The binder covered a patch on a NifB/NifX family molybdenum-iron cluster-binding protein from an uncultured Cohaesibacter species. This surface brought together one face of a helix, part of a sheet and nearby loops, mixing acidic, small polar and hydrophobic side chains. All structures and binding effects described here came from computation, not from measurement.

Target sequence, possibly one domain of the protein: MKIAISTTGNDLSAPVEPKFGRTPYFLIFDTETNTFELIENTMREATGGAGIKAAETIVKRKAQCVITGDCGPKALHALKRSGIKILSAKDVLVSEAIDLCHSNALIEL

Starting binder, a nanobody (VHH): EVQLVESGGGVVQPGGSLRLSCVASRIGYRLLYMAWYRQTPGNQRDWLATIMASGIQIYADSVKGRFTVSRDNAKNTVYLQMNSLRPEDTALYYCRDDRRDYWGQGTLVTVSS

Co-folded model of the target and the binder:
Amino acid sequence: MKIAISTTGNDLSAPVEPKFGRTPYFLIFDTETNTFELIENTMREATGGAGIKAAETIVKRKAQCVITGDCGPKALHALKRSGIKILSAKDVLVSEAIDLCHSNALIEL
Amino acid sequence: EVQLVESGGGVVQPGGSLRLSCVASRIGYRLLYMAWYRQTPGNQRDWLATIMASGIQIYADSVKGRFTVSRDNAKNTVYLQMNSLRPEDTALYYCRDDRRDYWGQGTLVTVSS
């Protein structure tokens, strides 16, 4: 399974970024291999539709799940229409969010 | 405050092995979300490996298959086992408590013939 996590940094030691559309990076974690890739969110500075564009990026990368802090209603709708589960994690590291996700401790948005 | 102390660095020939250790200065301090980094002069610290509270281990591509991160809860210690060492592994090695953003002072590893 591939999990996309919004983050400000470039590795698992970075915090989860609370704002889905404005996050600098998405970390794509593969739960089968315990590997990740980092994707820059090039549309985070868009004057409108940053969340929709971020959702398109996640869909292109075939993630089945998103972990973020908050997600605007348009982006949330787009992700759900694509069959992507959205989970909320606040005040935690990317590594902590992955552990919480594995233990089903995150709230679905 | 809590300090992290790395040890186990030294000089080794190419193909050799070293085991680095990371301990906390406070007895009973939990080492839950821990990472190893290394740094060469004039460069940023490079992430190498992470061990999560669950025990999941994640590695940078550059060290996968050669390095192993582990935790011994009885000794309250995190290790980095480094095998098949190469000259490019020469660096100052740091452990980090990711949750608290605590770093050790580093331990030097030199791989040279």

Residues are numbered sequentially along each chain, not by an antibody scheme. The target's helix presented Ser95, Glu96, Ile98 and Asp99, met by the binder's Tyr33 in CDR1, Met52 and Ser54 in CDR2, and Arg99 in CDR3. The target's loop residues Asp11, Leu12 and Ser13 and strand residues Phe29, Asn34 and Phe36 lay against the binder's framework Tyr37 and Trp47, CDR2 Ile58 and CDR3 Asp98.

Each variant carried one or two swaps in the best binder so far, called the reference, and was compared with it.

## Variant 1: Y33F

In comparison to the reference, the binder carrying Y33F showed essentially no change in predicted affinity. The binder's Tyr33 had rested against the target's Ser95, Glu96 and Asp99 and hydrogen-bonded to Asp99. Phenylalanine kept the packing but lacked the hydroxyl for that bond. The binder's Tyr37 and Asp98 also lost hydrogen bonds, while its Thr50 gained contact with the target's Leu12. The ring apparently sufficed in this setting, but the swap was not kept.

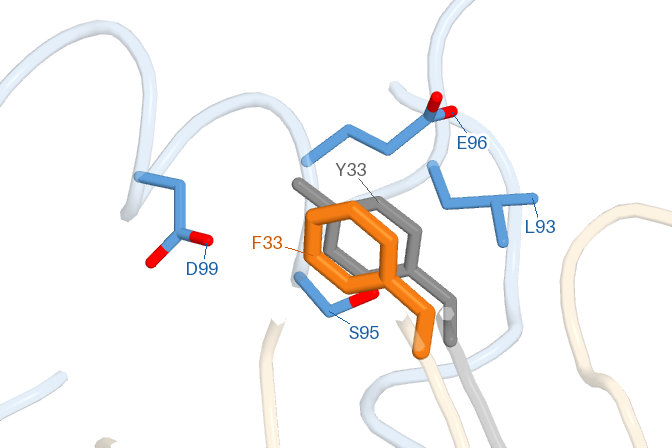
Y33F is shown beside the target's Leu93, Ser95, Glu96 and Asp99, with the old side chain gray, the new one orange and target residues blue. Only one of the repeated predictions is pictured each time, with dashes for its possible hydrogen bonds; the description keeps to bonds found in a majority of the models.

## Variant 2: M52G

Against the target, the M52G variant was predicted to perform worse than the reference. The binder's Met52 had lain across the target's Ser95, Ile98 and Asp99, whereas glycine only grazed Asp99. New contacts from the binder's Ser54 and Ile56 to the target's His102 did not compensate. A long, flexible, nonpolar side chain probably suited this part of the helix, and methionine stayed.

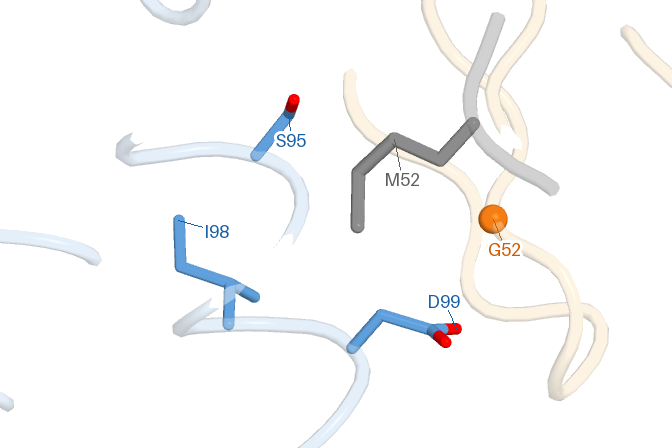
M52G is shown with the target's Ser95, Ile98 and Asp99.

## Variant 3: R96K

Next came R96K, in CDR3. Predicted affinity for the target was maintained. Arginine and lysine alike only brushed the target's Ser13, so exchanging one positive side chain for another at this marginal contact plausibly mattered little. The reference was unchanged.

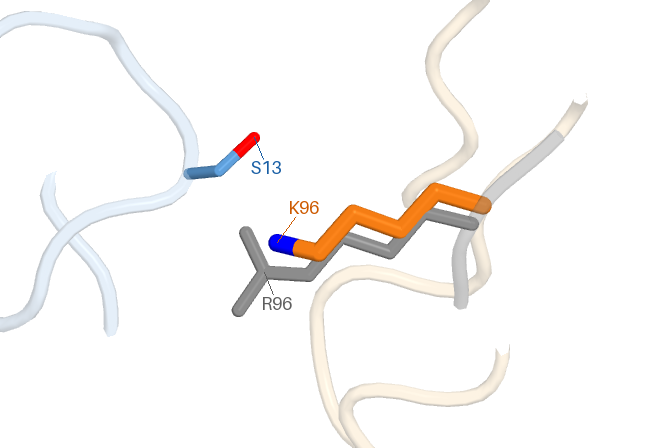
R96K is shown near the target's Ser13.

## Variant 4: Y33R

The binder carrying Y33R showed a large loss of predicted affinity relative to the reference. No reliable bound structure emerged, so its contacts could not be read. Arginine might seem a natural partner for the target's Glu96 and Asp99, but charge evidently could not replace tyrosine's flat ring and hydroxyl.

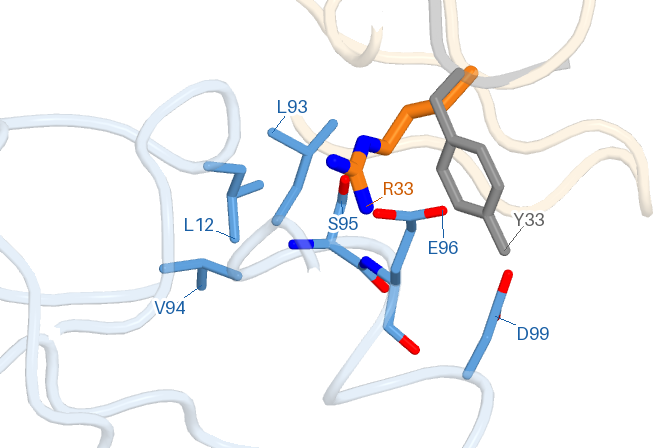
Y33R, laid onto the earlier design's pose, is shown with the target's Leu12, Leu93, Val94, Ser95, Glu96 and Asp99.

## Variant 5: Y33W

The Y33W variant was computed to bind less well than the reference. Tryptophan still lay against the target's Ser95 and Glu96 and hydrogen-bonded to Asp99, but no longer packed against that aspartate. The larger ring system may have fitted the helix less snugly, and tyrosine was retained.

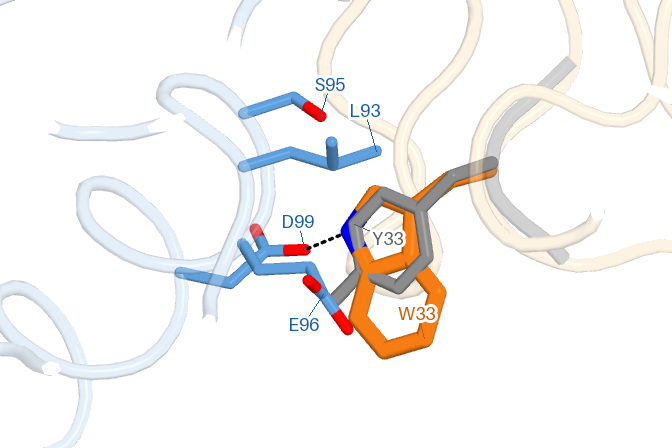
Y33W is shown with the target's Leu93, Ser95, Glu96 and Asp99.

## Variant 6: A53R and G55D

Two CDR2 swaps, A53R and G55D, came together, and predicted affinity improved. The binder's residue 53 only skimmed the target's Asp99 before and after, and residue 55 made no lasting contact in either form. The binder's Ile56, however, now settled against the target's Asn34. A subtly reshaped loop or attraction between arginine and the acidic helix could have helped, but neither swap could be credited alone. Both entered the new reference.

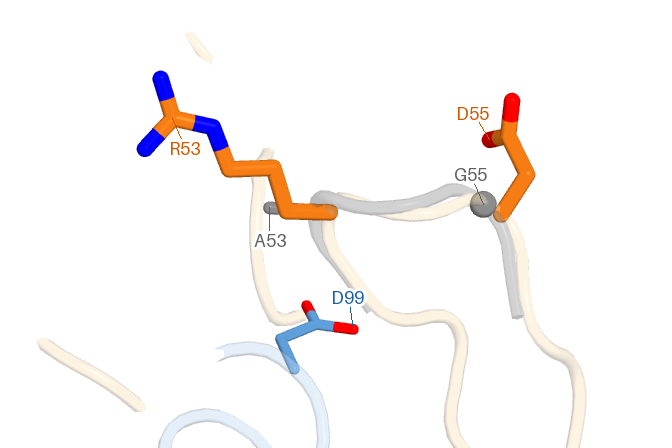
A53R and G55D are shown with the target's Asp99.

## Variant 7: I56Q and R99H

Compared with the new reference, the binder carrying I56Q and R99H suffered a large drop in predicted affinity. Its Ile56 had contacted the target's Asn34, and its Arg99 had formed a salt bridge with the target's Glu96. The variant yielded no trustworthy pose. Glutamine is more polar than isoleucine, and histidine is shorter than arginine and mostly uncharged, so either could have contributed. Both were discarded.

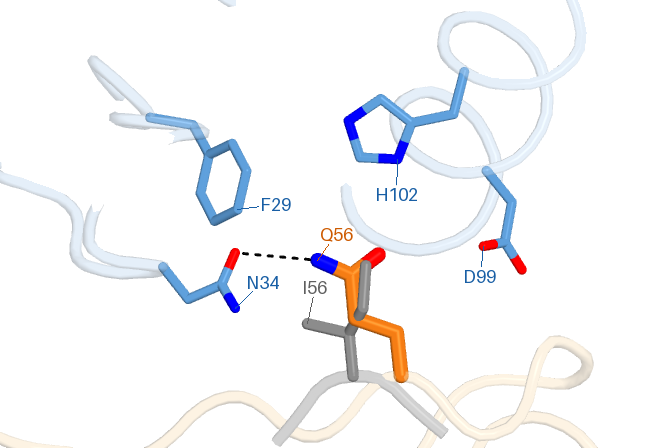
I56Q is shown with the target's Phe29, Asn34, Asp99 and His102.

## Variant 8: R99D

The R99D variant was predicted to perform far worse than the reference, and its placement on the target was uncertain. The swap put a negative charge where the binder's Arg99 had leaned on and paired with the target's Glu96. Exchanging attraction for repulsion was the likely cause, so arginine stayed.

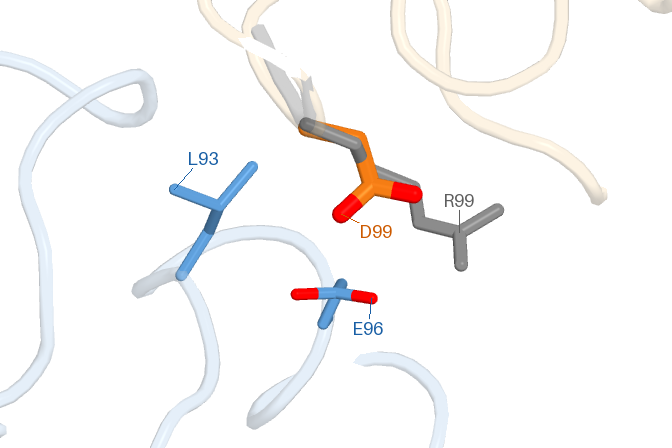
R99D, laid onto the earlier design's pose, is shown with the target's Leu93 and Glu96.

## Variant 9: I56L

I56L followed, in CDR2. Predicted affinity for the target rose. Isoleucine had sat against the target's Asn34, while leucine lightly touched Asn34, Ile98 and His102. Leucine branches farther from the backbone, which may have suited the space between strand and helix, though such faint contacts did not clearly explain the gain. This variant became the reference.

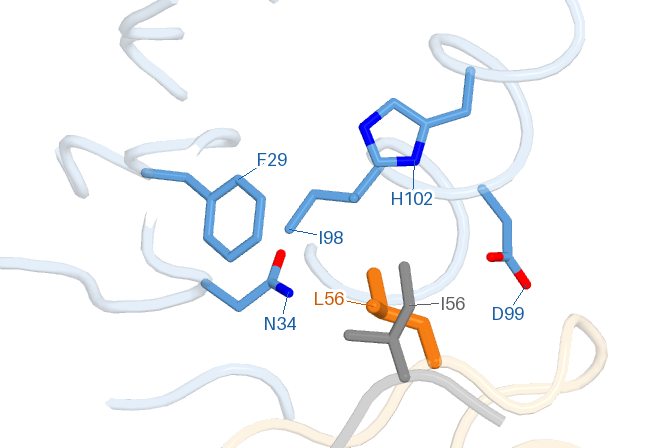
I56L is shown with the target's Phe29, Asn34, Ile98, Asp99 and His102.

## Variant 10: Y33V

Relative to the reference, the binder carrying Y33V showed a steep fall in predicted affinity. Valine reached only the target's Ser95, giving up tyrosine's contacts with Glu96 and Asp99. Farther away, the binder's Tyr37 and Trp47 lost hold of the target's Asp11, although CDR3 gained hydrogen bonds. Valine was probably too short to span the helix face, and it was dropped.

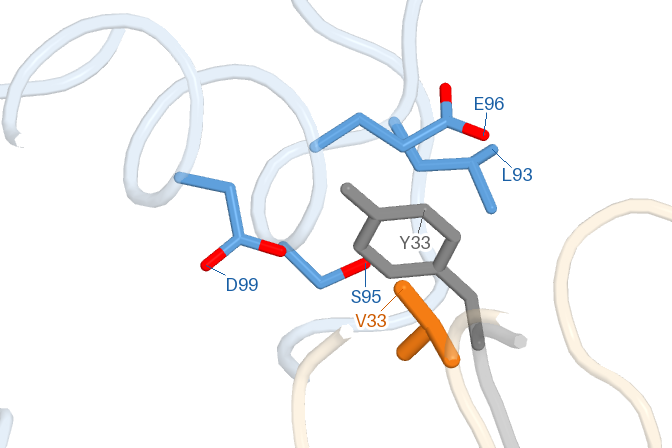
Y33V is shown with the target's Leu93, Ser95, Glu96 and Asp99.

## Variant 11: S54H

The S54H variant fared far worse than the reference in the predictions. The binder's Ser54 had held the target's Asp99 with both a side-chain and a backbone hydrogen bond. Histidine kept a hydrogen bond, but the backbone one disappeared. Its bulk may have prevented the close approach that serine allowed, and serine remained.

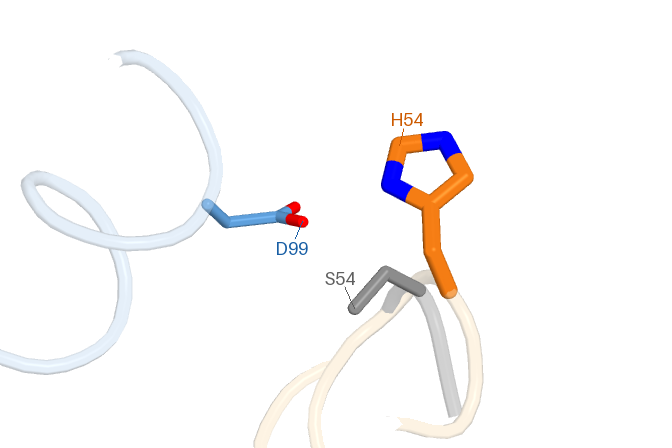
S54H is shown with the target's Asp99.

## Variant 12: Y33F

Y33F was tried again, now alongside A53R, G55D and I56L. Predicted affinity worsened sharply. As before, phenylalanine covered the target's Ser95, Glu96 and Asp99 without the hydrogen bond. A new salt bridge from the binder's Arg53 to the target's Asp99 did not rescue it. The contacts left unclear why the hydroxyl mattered more here, but a swap tolerated in one background proved costly in another, and it was set aside.

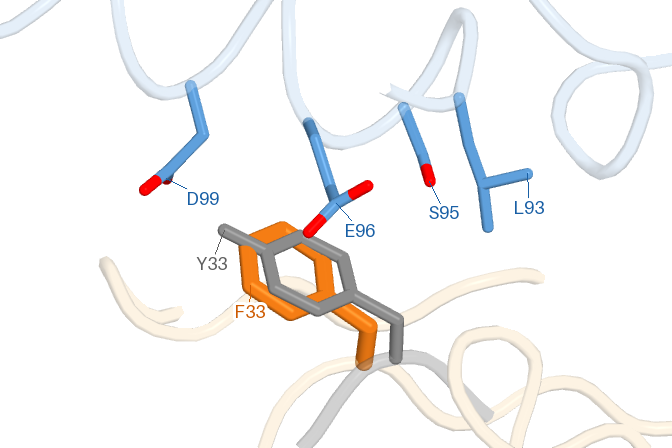
Y33F is shown beside the target's Leu93, Ser95, Glu96 and Asp99.

## Variant 13: Y33N and S54K

The binder carrying Y33N and S54K lost much predicted affinity compared with the reference. Asparagine hydrogen-bonded to the target's Ser95 and Asp99 but packed only against Ser95. Lysine gave up both of serine's bonds to Asp99 and just reached the target's Ser103. Reduced packing and lost bonds could each have hurt, and neither swap was kept.

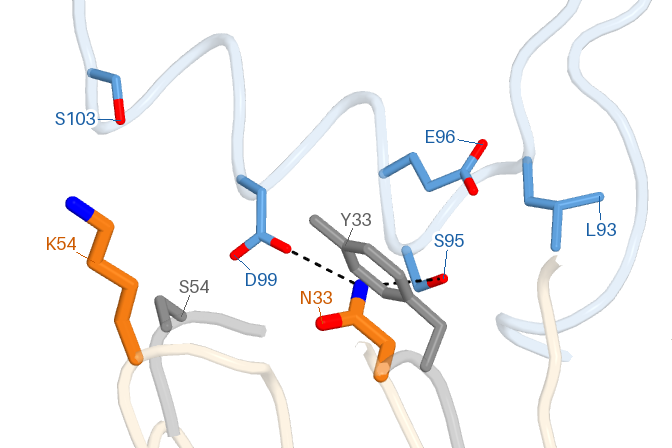
Y33N and S54K are shown with the target's Leu93, Ser95, Glu96, Asp99 and Ser103.

## Variant 14: Y33K

Against the target, the Y33K variant was predicted to do far worse than the reference. Like arginine earlier, lysine left no dependable model of the complex. This reinforced the inference that a flexible positive chain could not stand in for the ring, despite the acidic neighbors. Tyrosine stayed.

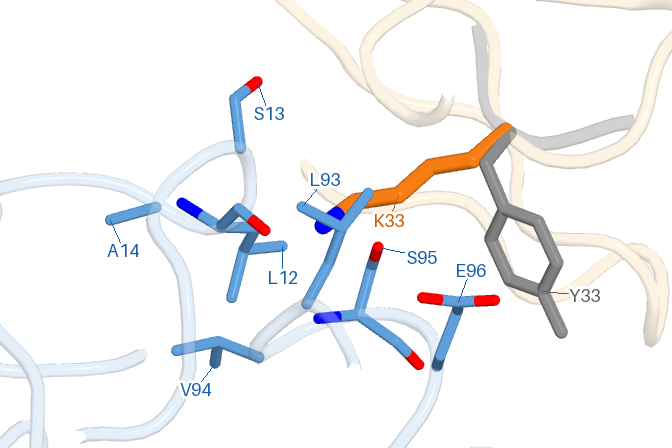
Y33K, laid onto the earlier design's pose, is shown with the target's Leu12, Ser13, Ala14, Leu93, Val94, Ser95 and Glu96.

## Variant 15: A35S and D98T

A35S in CDR1 was paired with D98T in CDR3. Predicted affinity fell heavily. The binder's residue 35 remained at the fringe of the target's Ser13. Threonine at 98 still touched that serine but lost the hydrogen bond made by aspartate, a stronger acceptor. That was the visible loss, though added polarity at 35 may also have counted. Both swaps were rejected.

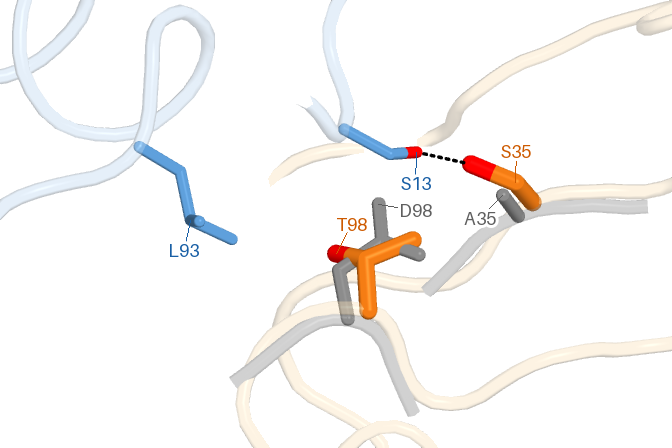
D98T and A35S are shown with the target's Ser13 and Leu93.

## Variant 16: T50L

In comparison to the reference, the binder carrying T50L gained predicted affinity. Both side chains at this CDR2 position met the target's Leu12, but leucine offered a larger, wholly nonpolar surface, probably a better match. The binder's Trp47 gained a hydrogen bond to the target's Ser13, and its Leu56 settled onto the target's Asn34. The binder's Tyr37 lost its bonds to the target's Asp11 and Ser13, which suggested that they were dispensable. T50L joined the reference.

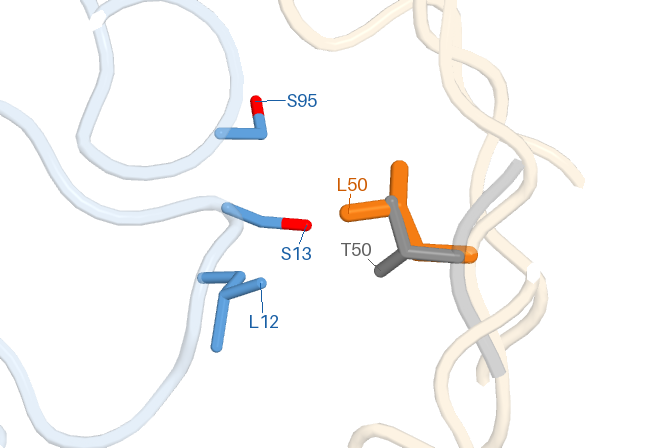
T50L is shown with the target's Leu12, Ser13 and Ser95.

## Variant 17: A35N

The A35N variant was computed to bind far more weakly than the reference. Like alanine, asparagine hardly touched the target's Ser13, but neighboring contacts shifted. The binder's Trp47 moved from the target's Asp11 and Ser13 to Leu12, and its Ile58 left the target's Asn34. A larger polar group may have crowded the binder's own side chains, so alanine was kept.

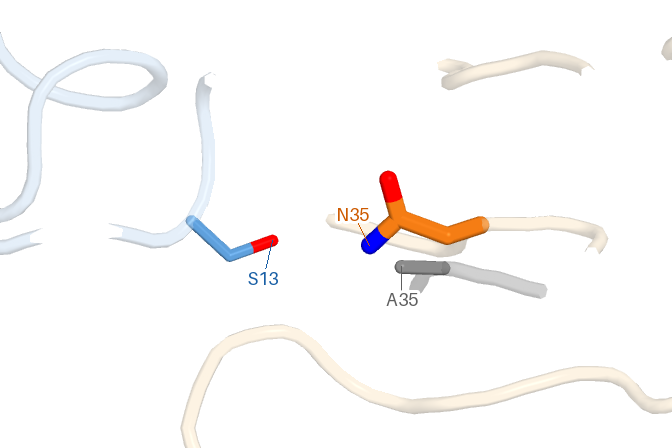
A35N is shown near the target's Ser13.

## Variant 18: L50S

With L50S, predicted affinity for the target worsened greatly. Serine scarcely reached the target's Leu12, and the contacts that the binder's Trp47 and Leu56 had gained with T50L vanished. Restored hydrogen bonds from the binder's Tyr37 did not make up the difference. The order of leucine, then threonine, then serine suggested that nonpolar bulk mattered here, and leucine stayed.

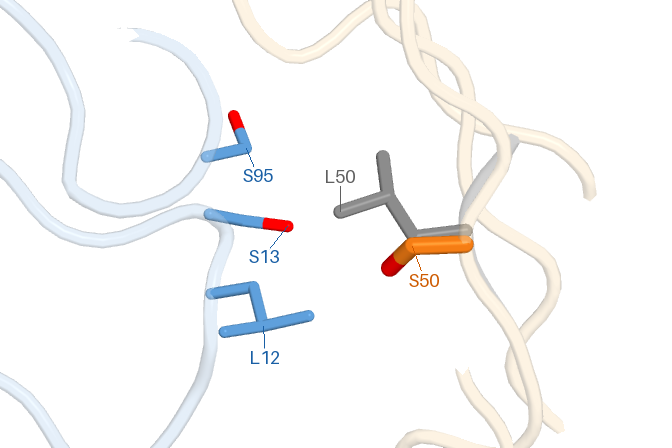
L50S is shown with the target's Leu12, Ser13 and Ser95.

## Variant 19: S54H

Against a reference that now included T50L, the binder carrying S54H showed a loss of predicted affinity. Serine had made a single hydrogen bond to the target's Asp99 in this background, and histidine only brushed that residue. The penalty was smaller than before, but again pointed to a compact donor as the better fit. The swap was not adopted.

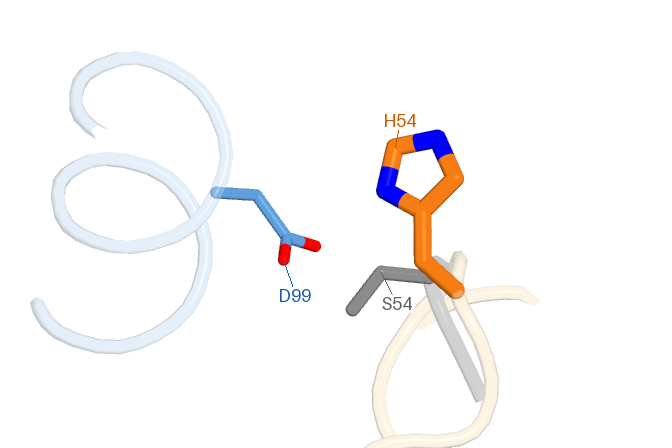
S54H is shown with the target's Asp99.

## The resulting binder

The best design overall was variant 16, carrying T50L, A53R, G55D and I56L. It was predicted to bind far better than the starting nanobody, with a confidently modelled interface.

Final sequence: EVQLVESGGGVVQPGGSLRLSCVASRIGYRLLYMAWYRQTPGNQRDWLALIMRSDLQIYADSVKGRFTVSRDNAKNTVYLQMNSLRPEDTALYYCRDDRRDYWGQGTLVTVSS

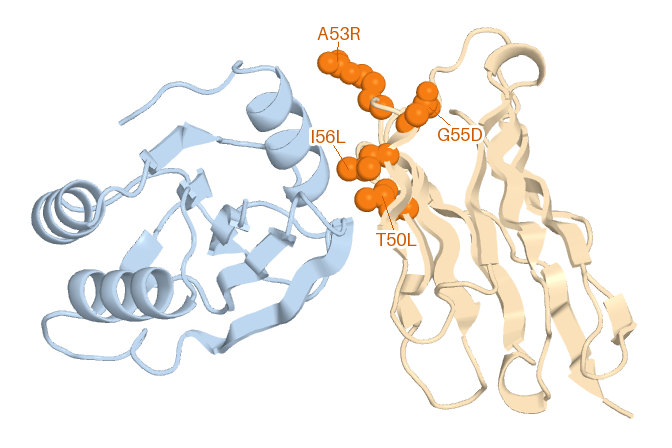
The whole final complex is shown with the target pale blue, the binder pale orange and the side chains that differ from the start as orange spheres.

On the target's helix, the predictions favored a binder with tyrosine at 33 to cover Ser95, Glu96 and Asp99 and hydrogen-bond to the last. They also favored methionine at binder position 52 against the target's Ile98, a small serine at 54 for the target's Asp99, and arginine at 99 for the target's Glu96.

On the loop and strands, they favored leucine at binder position 50 against the target's Leu12 and leucine at 56 near the target's Asn34. The binder's Arg53 and Asp55 helped as a pair, and its Asp98 supplied a hydrogen bond to the target's Ser13. The binder's Trp47 and Ile58 covered the target's Phe36 and its surroundings, but were never swapped.

The predictions argued against replacing the binder's Tyr33, especially with small or positive residues, and against stripping nonpolar bulk from 50 or 52, enlarging 35 or 54, or placing an acid at 99. Overall, they favored preserving the close polar fit to the acidic helix while improving the nonpolar packing beside it.